# Nanobody variants against Pseudonocardia YloU

Target, the alkaline shock family protein YloU from Pseudonocardia: MPDVPDRAADVAAAVLAHPDIARLDGGPFGTVASYRPGRRRLLGVRIGAGDEPVELAVVVRLGTPLPQLAEELGAVVRGVLGPVPVEVTFSDVVSAPGPAAARPGGDRPDP

Starting binder, a nanobody (VHH): QVQLVESGGRLVQTGGSLRLSCAASGDTFDIVAYGWFRQAPGKEREFVAAIAWTHGITYYADSVAGRFTISRDNAKNTVALQMNSLKPEDTAIYYCAAILIDEDGGYSRYWGQGTQVTVSS

Predicted structure:
Amino acid sequence: MPDVPDRAADVAAAVLAHPDIARLDGGPFGTVASYRPGRRRLLGVRIGAGDEPVELAVVVRLGTPLPQLAEELGAVVRGVLGPVPVEVTFSDVVSAPGPAAARPGGDRPDP
Amino acid sequence: QVQLVESGGRLVQTGGSLRLSCAASGDTFDIVAYGWFRQAPGKEREFVAAIAWTHGITYYADSVAGRFTISRDNAKNTVALQMNSLKPEDTAIYYCAAILIDEDGGYSRYWGQGTQVTVSS
Repeated sequence: MPDVPDRAADVAAAVLAHPDIARLDGGPFGTVASYRPGRRRLLGVRIGAGDEPVELAVVVRLGTPLPQLAEELGAVVRGVLGPVPVEVTFSDVVSAPGPAAARPGGDRPDP
Repeated sequence: QVQLVESGGRLVQTGGSLRLSCAASGDTFDIVAYGWFRQAPGKEREFVAAIAWTHGITYYADSVAGRFTISRDNAKNTVALQMNSLKPEDTAIYYCAAILIDEDGGYSRYWGQGTQVTVSS
């Protein structure tokens, strides 16, 4: 049986690898998060109990229409977790600047 | 802190193949994803491929799908980009990127210095 805390990290990794995603955040109330035994908490993914939707909270790059991106992210989550309902919160839309080339080895999206 | 070093970029002919590597060193245990991006002269940096570290889900830009393969070498702590059927429009500086979970539960993205790929007609 897969370890439940690892599932949230797997989802986060898949979402963050998507090119239109700038970052994950905790949503407007800070409640979209996962707590993993023996590991740091993880923002932007909340796997609920039973039939509850998986929640994502994302900051996205300007470009793809949001309804299309929500469908794509739903498919990403279901690729990791199997058939579950997914709710996506778009916390912000940012311009698509190049990576911060002035900081080798590290980059946070917000100064 | 994580350092990323790309290698393998060189001049190749149209139709040729090339394998890029990205070596990660430092605090690599918290890496959740790797990606490859590229930037051609006069253009914005664009997404090429990504791999979610723990589940192995891969993503590809439409322009490279079916020709490029991203992969992980666990023994060497490296990520690679196998590029087949190269075209002149693939000419660019290729950058490796990694995403890590921070101590506060947020995420940091790290970039390498880039490696030049040139595809001649």

The site on the target combined an alanine-rich helical face (D10, A12, A13, A14, L16, A17), helical V76 and V80, a strand (A22 to L24), and loop residues including P19, R40, L42 and L43. Both chains are numbered sequentially, without an antibody numbering scheme.

All structures and changes in binding were predicted, and none was measured. Each variant was made from, and compared with, the parent sequence, meaning the best design up to that point.

## R109F

R109F replaced a charged CDR3 residue with an aromatic one. The starting binder could not be placed reliably on the target, so R109 had no known partners. With R109F, the predicted affinity fell. The variant had no dependable placement either, leaving the loss unexplained.

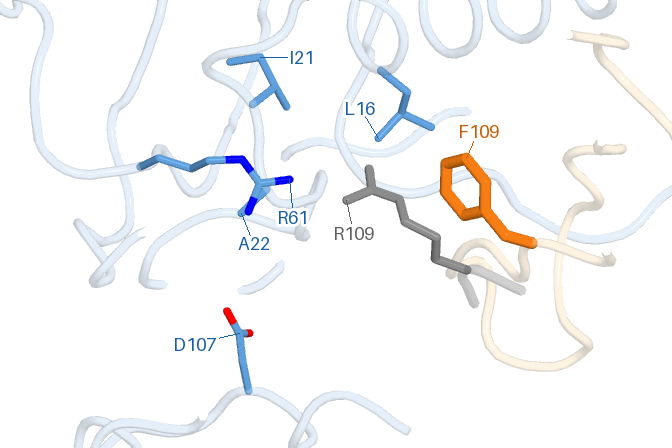
R109F near target L16, I21, A22, R61 and D107, with the old side chain gray, the new one orange and target residues blue. The close-ups each come from a single predicted structure, whose polar contacts are dashed; the description keeps to bonds found in a majority of the models.

## A52I

A52I put a larger, branched side chain into CDR2, where the alanine's contacts were undefined. This variant was predicted to bind less tightly than the parent sequence. Its position also remained uncertain, so crowding was only a possible cause.

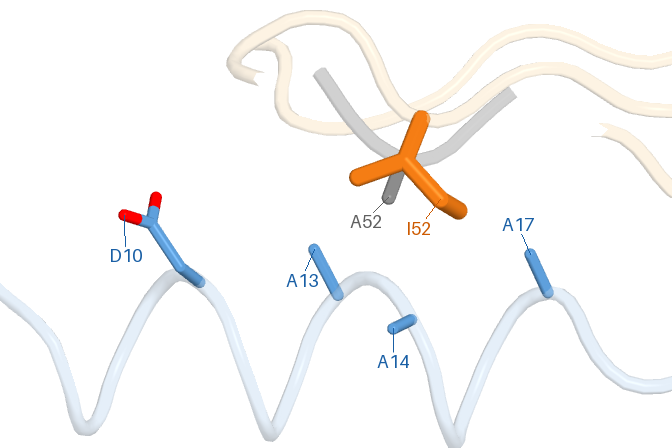
A52I with target D10, A13, A14 and A17.

## A52I+Y107W

A52I+Y107W paired that isoleucine with a larger aromatic ring in CDR3. Neither original residue had established contacts. The pair rendered the binder less potent at binding in the prediction. No reliable complex emerged, and since A52I had been unfavorable alone, the tryptophan's share was unclear.

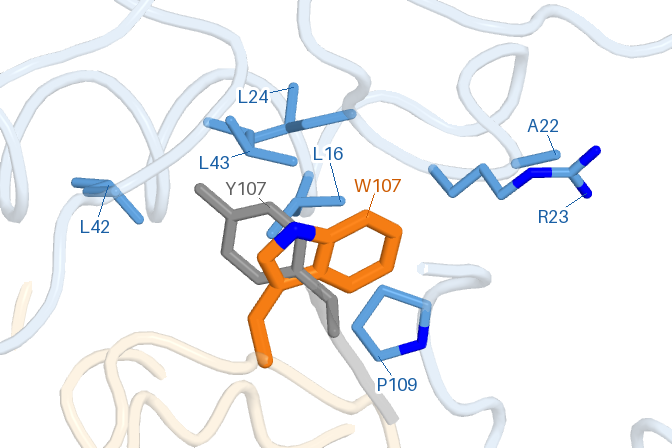
Y107W with target L16, A22, R23, L24, L42, L43 and P109.

## H55F

H55F exchanged a polar CDR2 ring, with no assigned partners, for a hydrophobic one. With H55F, the computed affinity dropped. The binding geometry stayed unresolved and offered no explanation.

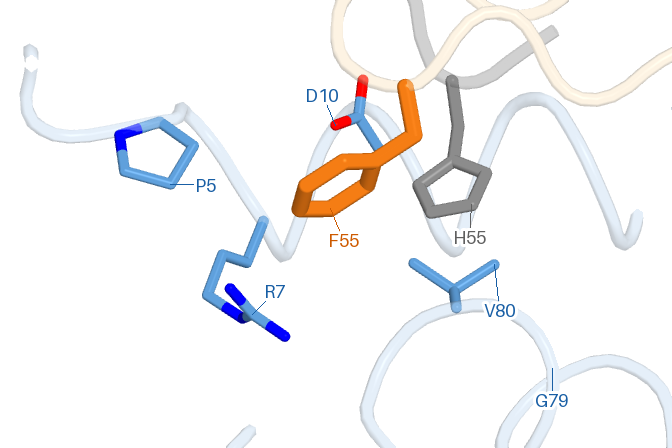
H55F with target P5, R7, D10, G79 and V80.

## T54S+Y107S

T54S+Y107S removed a methyl group in CDR2 and an aromatic ring in CDR3, both at positions with unknown contacts. The variant was predicted to bind more tightly and became the parent sequence.

The binder now sat in a well-defined position. Its S54 rested against target D10 and hydrogen-bonded to it, while its S107 lay against target L16. A hydroxyl suits an aspartate, and losing the tyrosine may have let CDR3 approach more closely, but this variant could not separate the two effects.

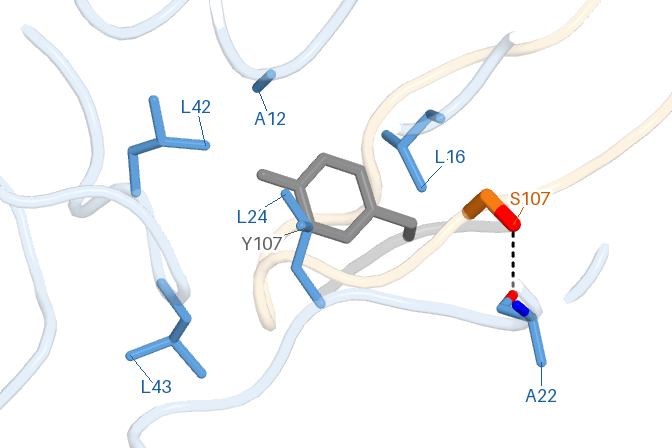
Y107S with target A12, L16, A22, L24, L42 and L43.

## V32I+A52L

V32I+A52L enlarged two residues facing the helix. In CDR1, V32 had touched target A13, while binder A52 had touched target A13 and A14. The replacements rendered the binder less potent in the model.

The binder shifted, bringing I32 against target A9 and L52 against target D10. Its D30 traded a salt bridge with target R40 for bridges with R36 and R39, and its H55 reached target P5. Binder A33 and F47 lost target A17 and P19, respectively. The combined bulk probably displaced the binder from its close fit on the helix.

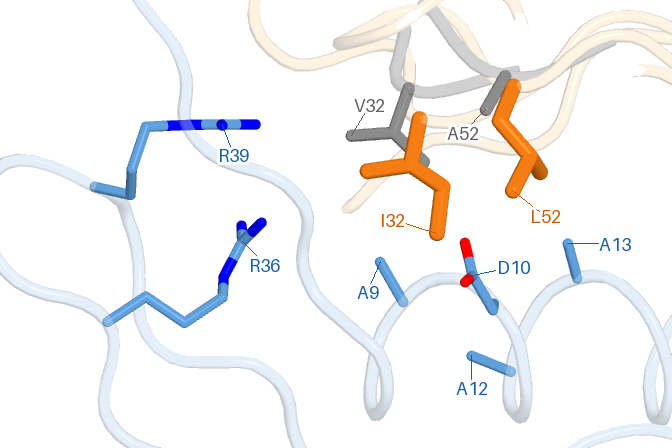
V32I+A52L with target A9, D10, A12, A13, R36 and R39, the old binder laid onto the new pose.

## A52P

A52P introduced a rigid ring where alanine had met target A13 and A14. With A52P, the predicted affinity declined. Proline kept only A13, and the salt bridge from binder D30 to target R40 disappeared. A constrained CDR2 backbone may have fitted this particular arrangement less well.

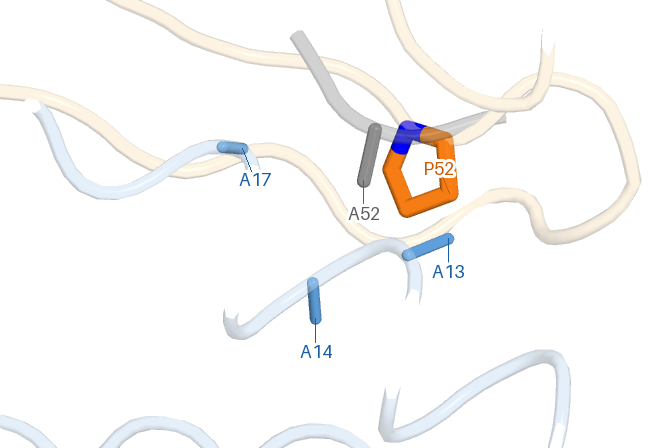
A52P with target A13, A14 and A17.

## Y110F

Y110F removed the hydroxyl from a CDR3 tyrosine that had no persistent contact with the target. The variant was predicted to bind about as tightly as the parent sequence and was not retained. The phenylalanine only grazed target G105, consistent with a peripheral position where the hydroxyl mattered little.

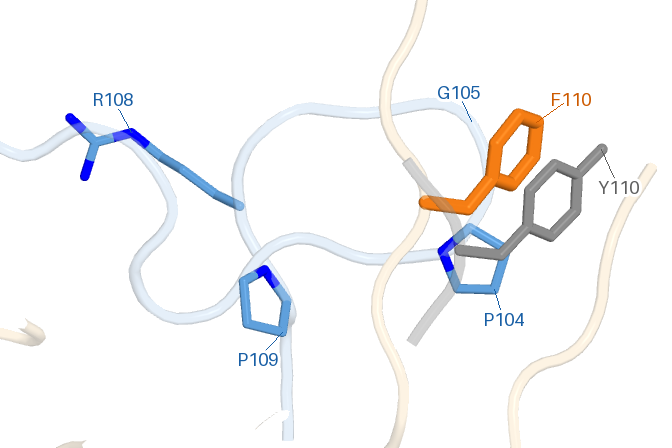
Y110F with target P104, G105, R108 and P109.

## A52P+S107T

A52P+S107T combined the proline with an added methyl in CDR3. Binder A52 had contacted target A13 and A14, and S107 had contacted target L16. The pair rendered the binder less potent at binding, as modelled.

P52 reached target A13, A14 and A17, and T107 kept L16. However, binder D30 lost its salt bridge to target R40, and binder H55 left target D10. Those losses may have outweighed the added contact, though the threonine's own effect was not isolated.

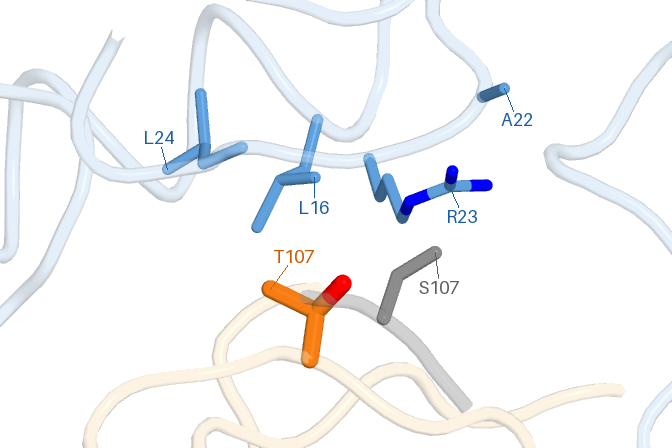
S107T with target L16, A22, R23 and L24.

## Y59S+G106N

Y59S+G106N shortened a CDR2 residue and gave a CDR3 glycine a side chain. Y59 had hydrogen-bonded to the backbone of target A14 and lain against A17, H18, P19 and V76; G106 had no stable partner. With both replacements, the predicted affinity fell sharply.

The binder could no longer be placed reliably. Serine is probably too short to reproduce the tyrosine's ring packing and hydrogen bond, but asparagine could also have disturbed the CDR3 backbone.

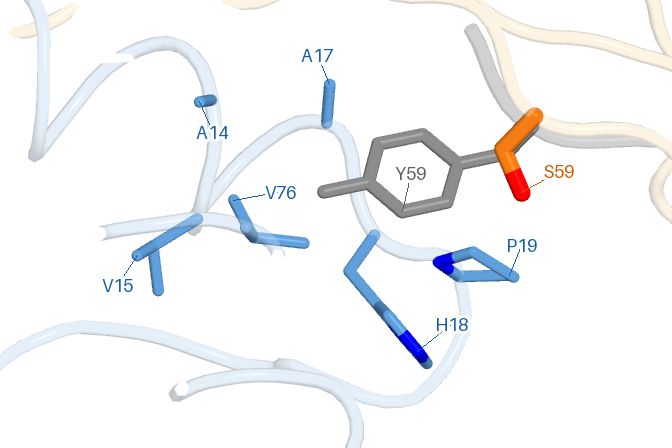
Y59S with target A14, V15, A17, H18, P19 and V76, the variant laid onto the earlier design's pose.

## A33V

A33V added two methyl groups to a CDR1 residue that had touched only target A17. The variant was predicted to bind more tightly and was carried forward, alongside S54 and S107.

Valine spanned target A13, L16 and A17. The binder shifted, and its H55 and Y59 gave up target V80 and V76, respectively. A compact hydrophobic side chain apparently filled space over the helix well enough to offset these losses.

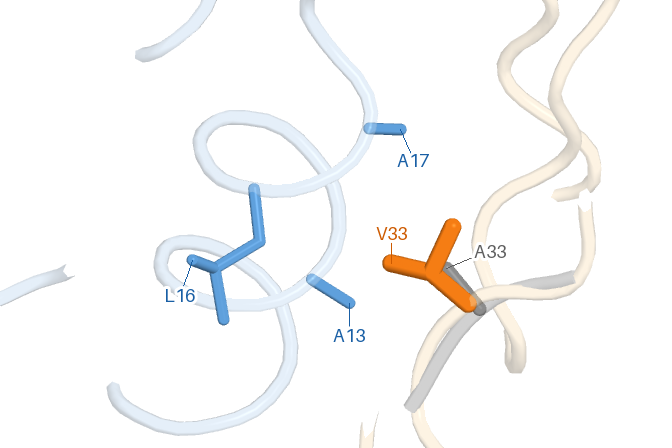
A33V with target A13, L16 and A17, the old binder laid onto the new pose.

## D30I+E103R

D30I+E103R removed an acid from CDR1 and reversed a charge in CDR3. Both original residues had been in marginal contact with target R40. The pair rendered the binder far less potent in the prediction.

No dependable complex remained. Removing two negative charges and adding a positive one beside an arginine-rich target loop probably turned attraction into repulsion, although neither replacement was tested alone.

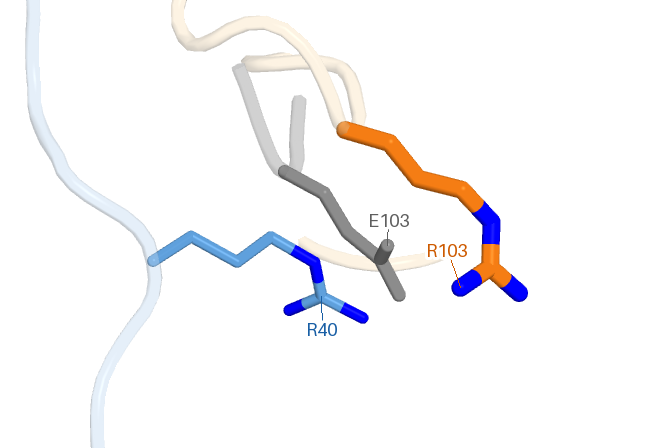
E103R with target R40.

## A52P with V33 present

A52P was tried on the parent sequence containing V33, where A52 touched only target A13. With A52P, the predicted affinity stayed about where it was, and alanine was kept.

The binder shifted so that proline met target A13 and A17, while Y59 lost its hydrogen bond to the target A14 backbone. Gain and loss may have cancelled, suggesting that proline's cost depended on the surrounding fit.

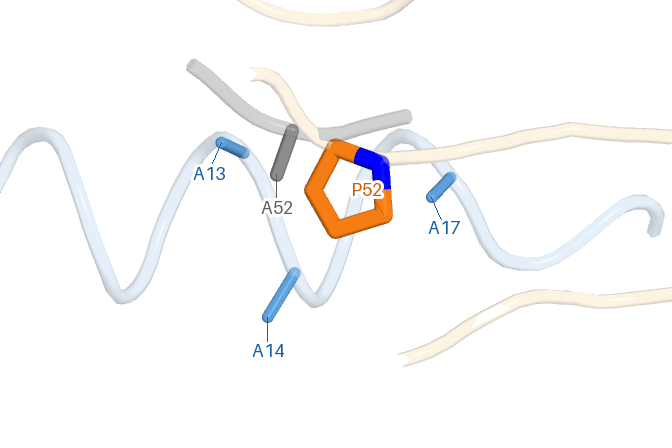
A52P with target A13, A14 and A17.

## S54T

S54T restored the original threonine where serine had touched and hydrogen-bonded to target D10. The variant was predicted to bind about as tightly as the parent sequence, which kept its serine.

Threonine made the same contacts, so either hydroxyl seemed to serve. This pointed to Y107S as the likelier source of the earlier joint gain, although V33 had since changed the background.

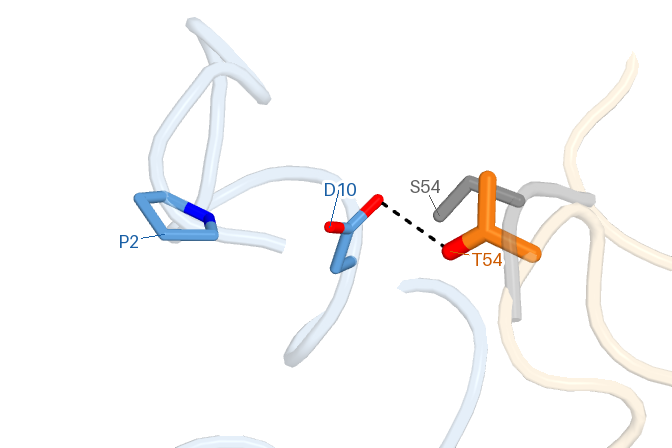
S54T with target P2 and D10.

## A52H

A52H placed a polar ring where alanine had rested on target A13. It rendered the binder much less potent in the model, and a reliable placement was lost. Together with the isoleucine, leucine and proline variants, this suggested a tight space against the helix that accepted little beyond a methyl group.

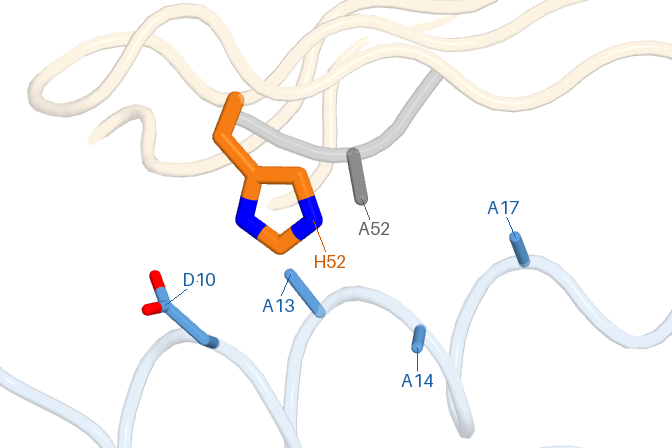
A52H with target D10, A13, A14 and A17.

## S108Y

S108Y introduced an aromatic ring at a CDR3 position with no lasting target contact. With S108Y, the predicted affinity rose, and the variant became the parent sequence.

The tyrosine made no lasting contact either. The binder shifted, however, and its G105 exchanged a backbone-to-backbone hydrogen bond with target L43 for one with L24 in the strand. The benefit was probably indirect, through the shape of CDR3.

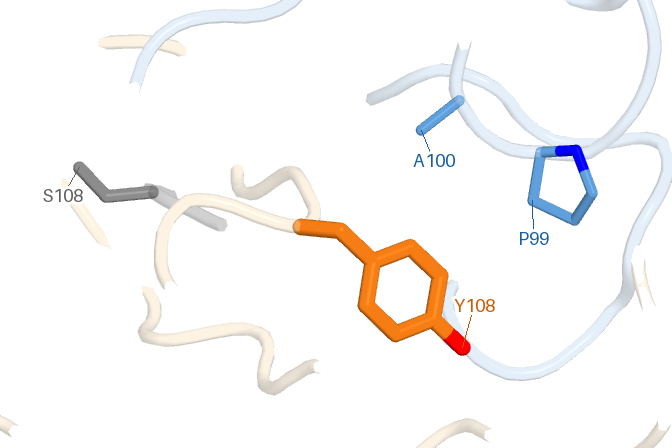
S108Y with target P99 and A100, the old binder laid onto the new pose.

## Y108M

Y108M substituted a flexible chain for that tyrosine, which had no consistent target partner. The variant was predicted to bind less tightly than the parent sequence.

Methionine also found no partner. As the binder moved, its G105 returned from target L24 to L43, its S107 touched target L16, and its R109 approached the like-charged target R61. Both serine and methionine thus went with the L43 pairing, suggesting that the ring favored the L24 arrangement.

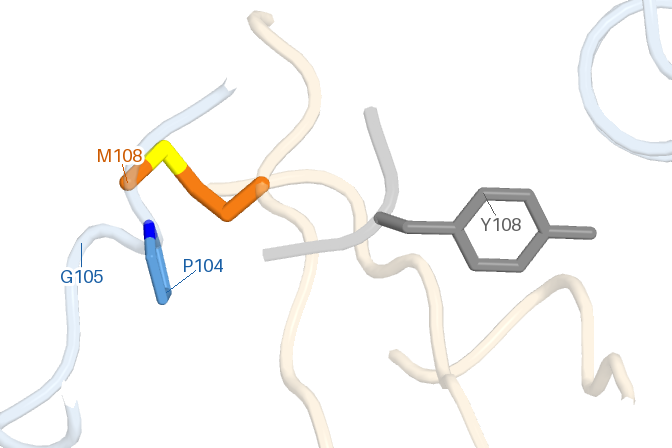
Y108M with target P104 and G105, the old binder laid onto the new pose.

## G106K

G106K put a long, charged side chain on a CDR3 glycine that had lightly brushed target L16, A22, R23 and L24. It rendered the binder far less potent at binding, by prediction.

The binder shifted, and lysine only skimmed target L43 and P109. Binder I101 and S107 gained target L16, but binder G105 switched its backbone hydrogen bond from target L24 to R41. Glycine probably let the loop lie close to the strand, which would also fit the loss in the variant containing G106N.

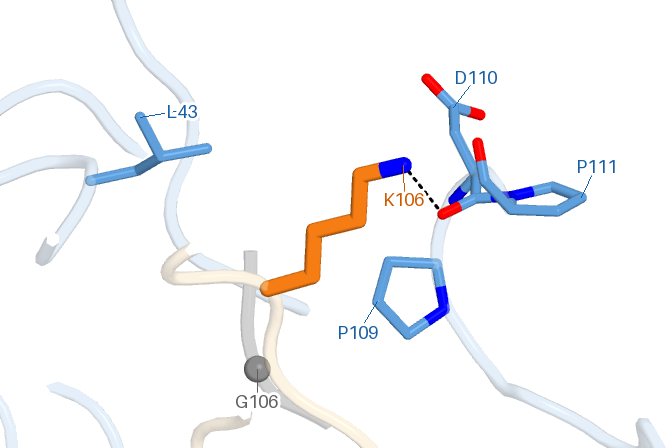
G106K with target L43, P109, D110 and P111, the old binder laid onto the new pose.

## The best design

The best design was A33V+T54S+Y107S+S108Y, with a confidently modelled interface and far better predicted binding than the starting nanobody.

Its sequence: QVQLVESGGRLVQTGGSLRLSCAASGDTFDIVVYGWFRQAPGKEREFVAAIAWSHGITYYADSVAGRFTISRDNAKNTVALQMNSLKPEDTAIYYCAAILIDEDGGSYRYWGQGTQVTVSS

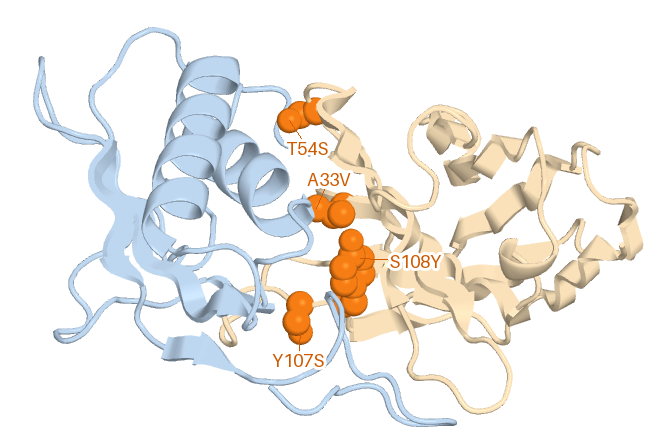
The whole final complex, with the target pale blue, the binder pale orange and side chains differing from the start as orange spheres.

## What the predictions favored

The target's helical A13, L16 and A17 favored close hydrophobic packing, supplied by binder V32, V33, A50, A52 and I99. Valine suited position 33, whereas nothing tried improved on alanine at 52. Binder Y59 covered target A17 to P19 and hydrogen-bonded to the A14 backbone, while serine or threonine at 54 offered a hydroxyl to target D10. Around this core, binder F29 met target M1 and P2, F37 met P99, F47 met P19, and H55 met D10.

In CDR3, the predictions favored an acid at 103 for a salt bridge with target R40, with I101 against target L42. They also favored glycine at 106, probably a small residue at 107, and tyrosine at 108, a combination that paired the binder's G105 backbone with target L24. Binder R109 remained near the like-charged target R108, but the early phenylalanine replacement had not helped.

The changes to avoid were bulk at 52, lysine at 106 and, on the evidence of paired replacements, shortening Y59 or trading the acids near target R40 for hydrophobic and positive side chains.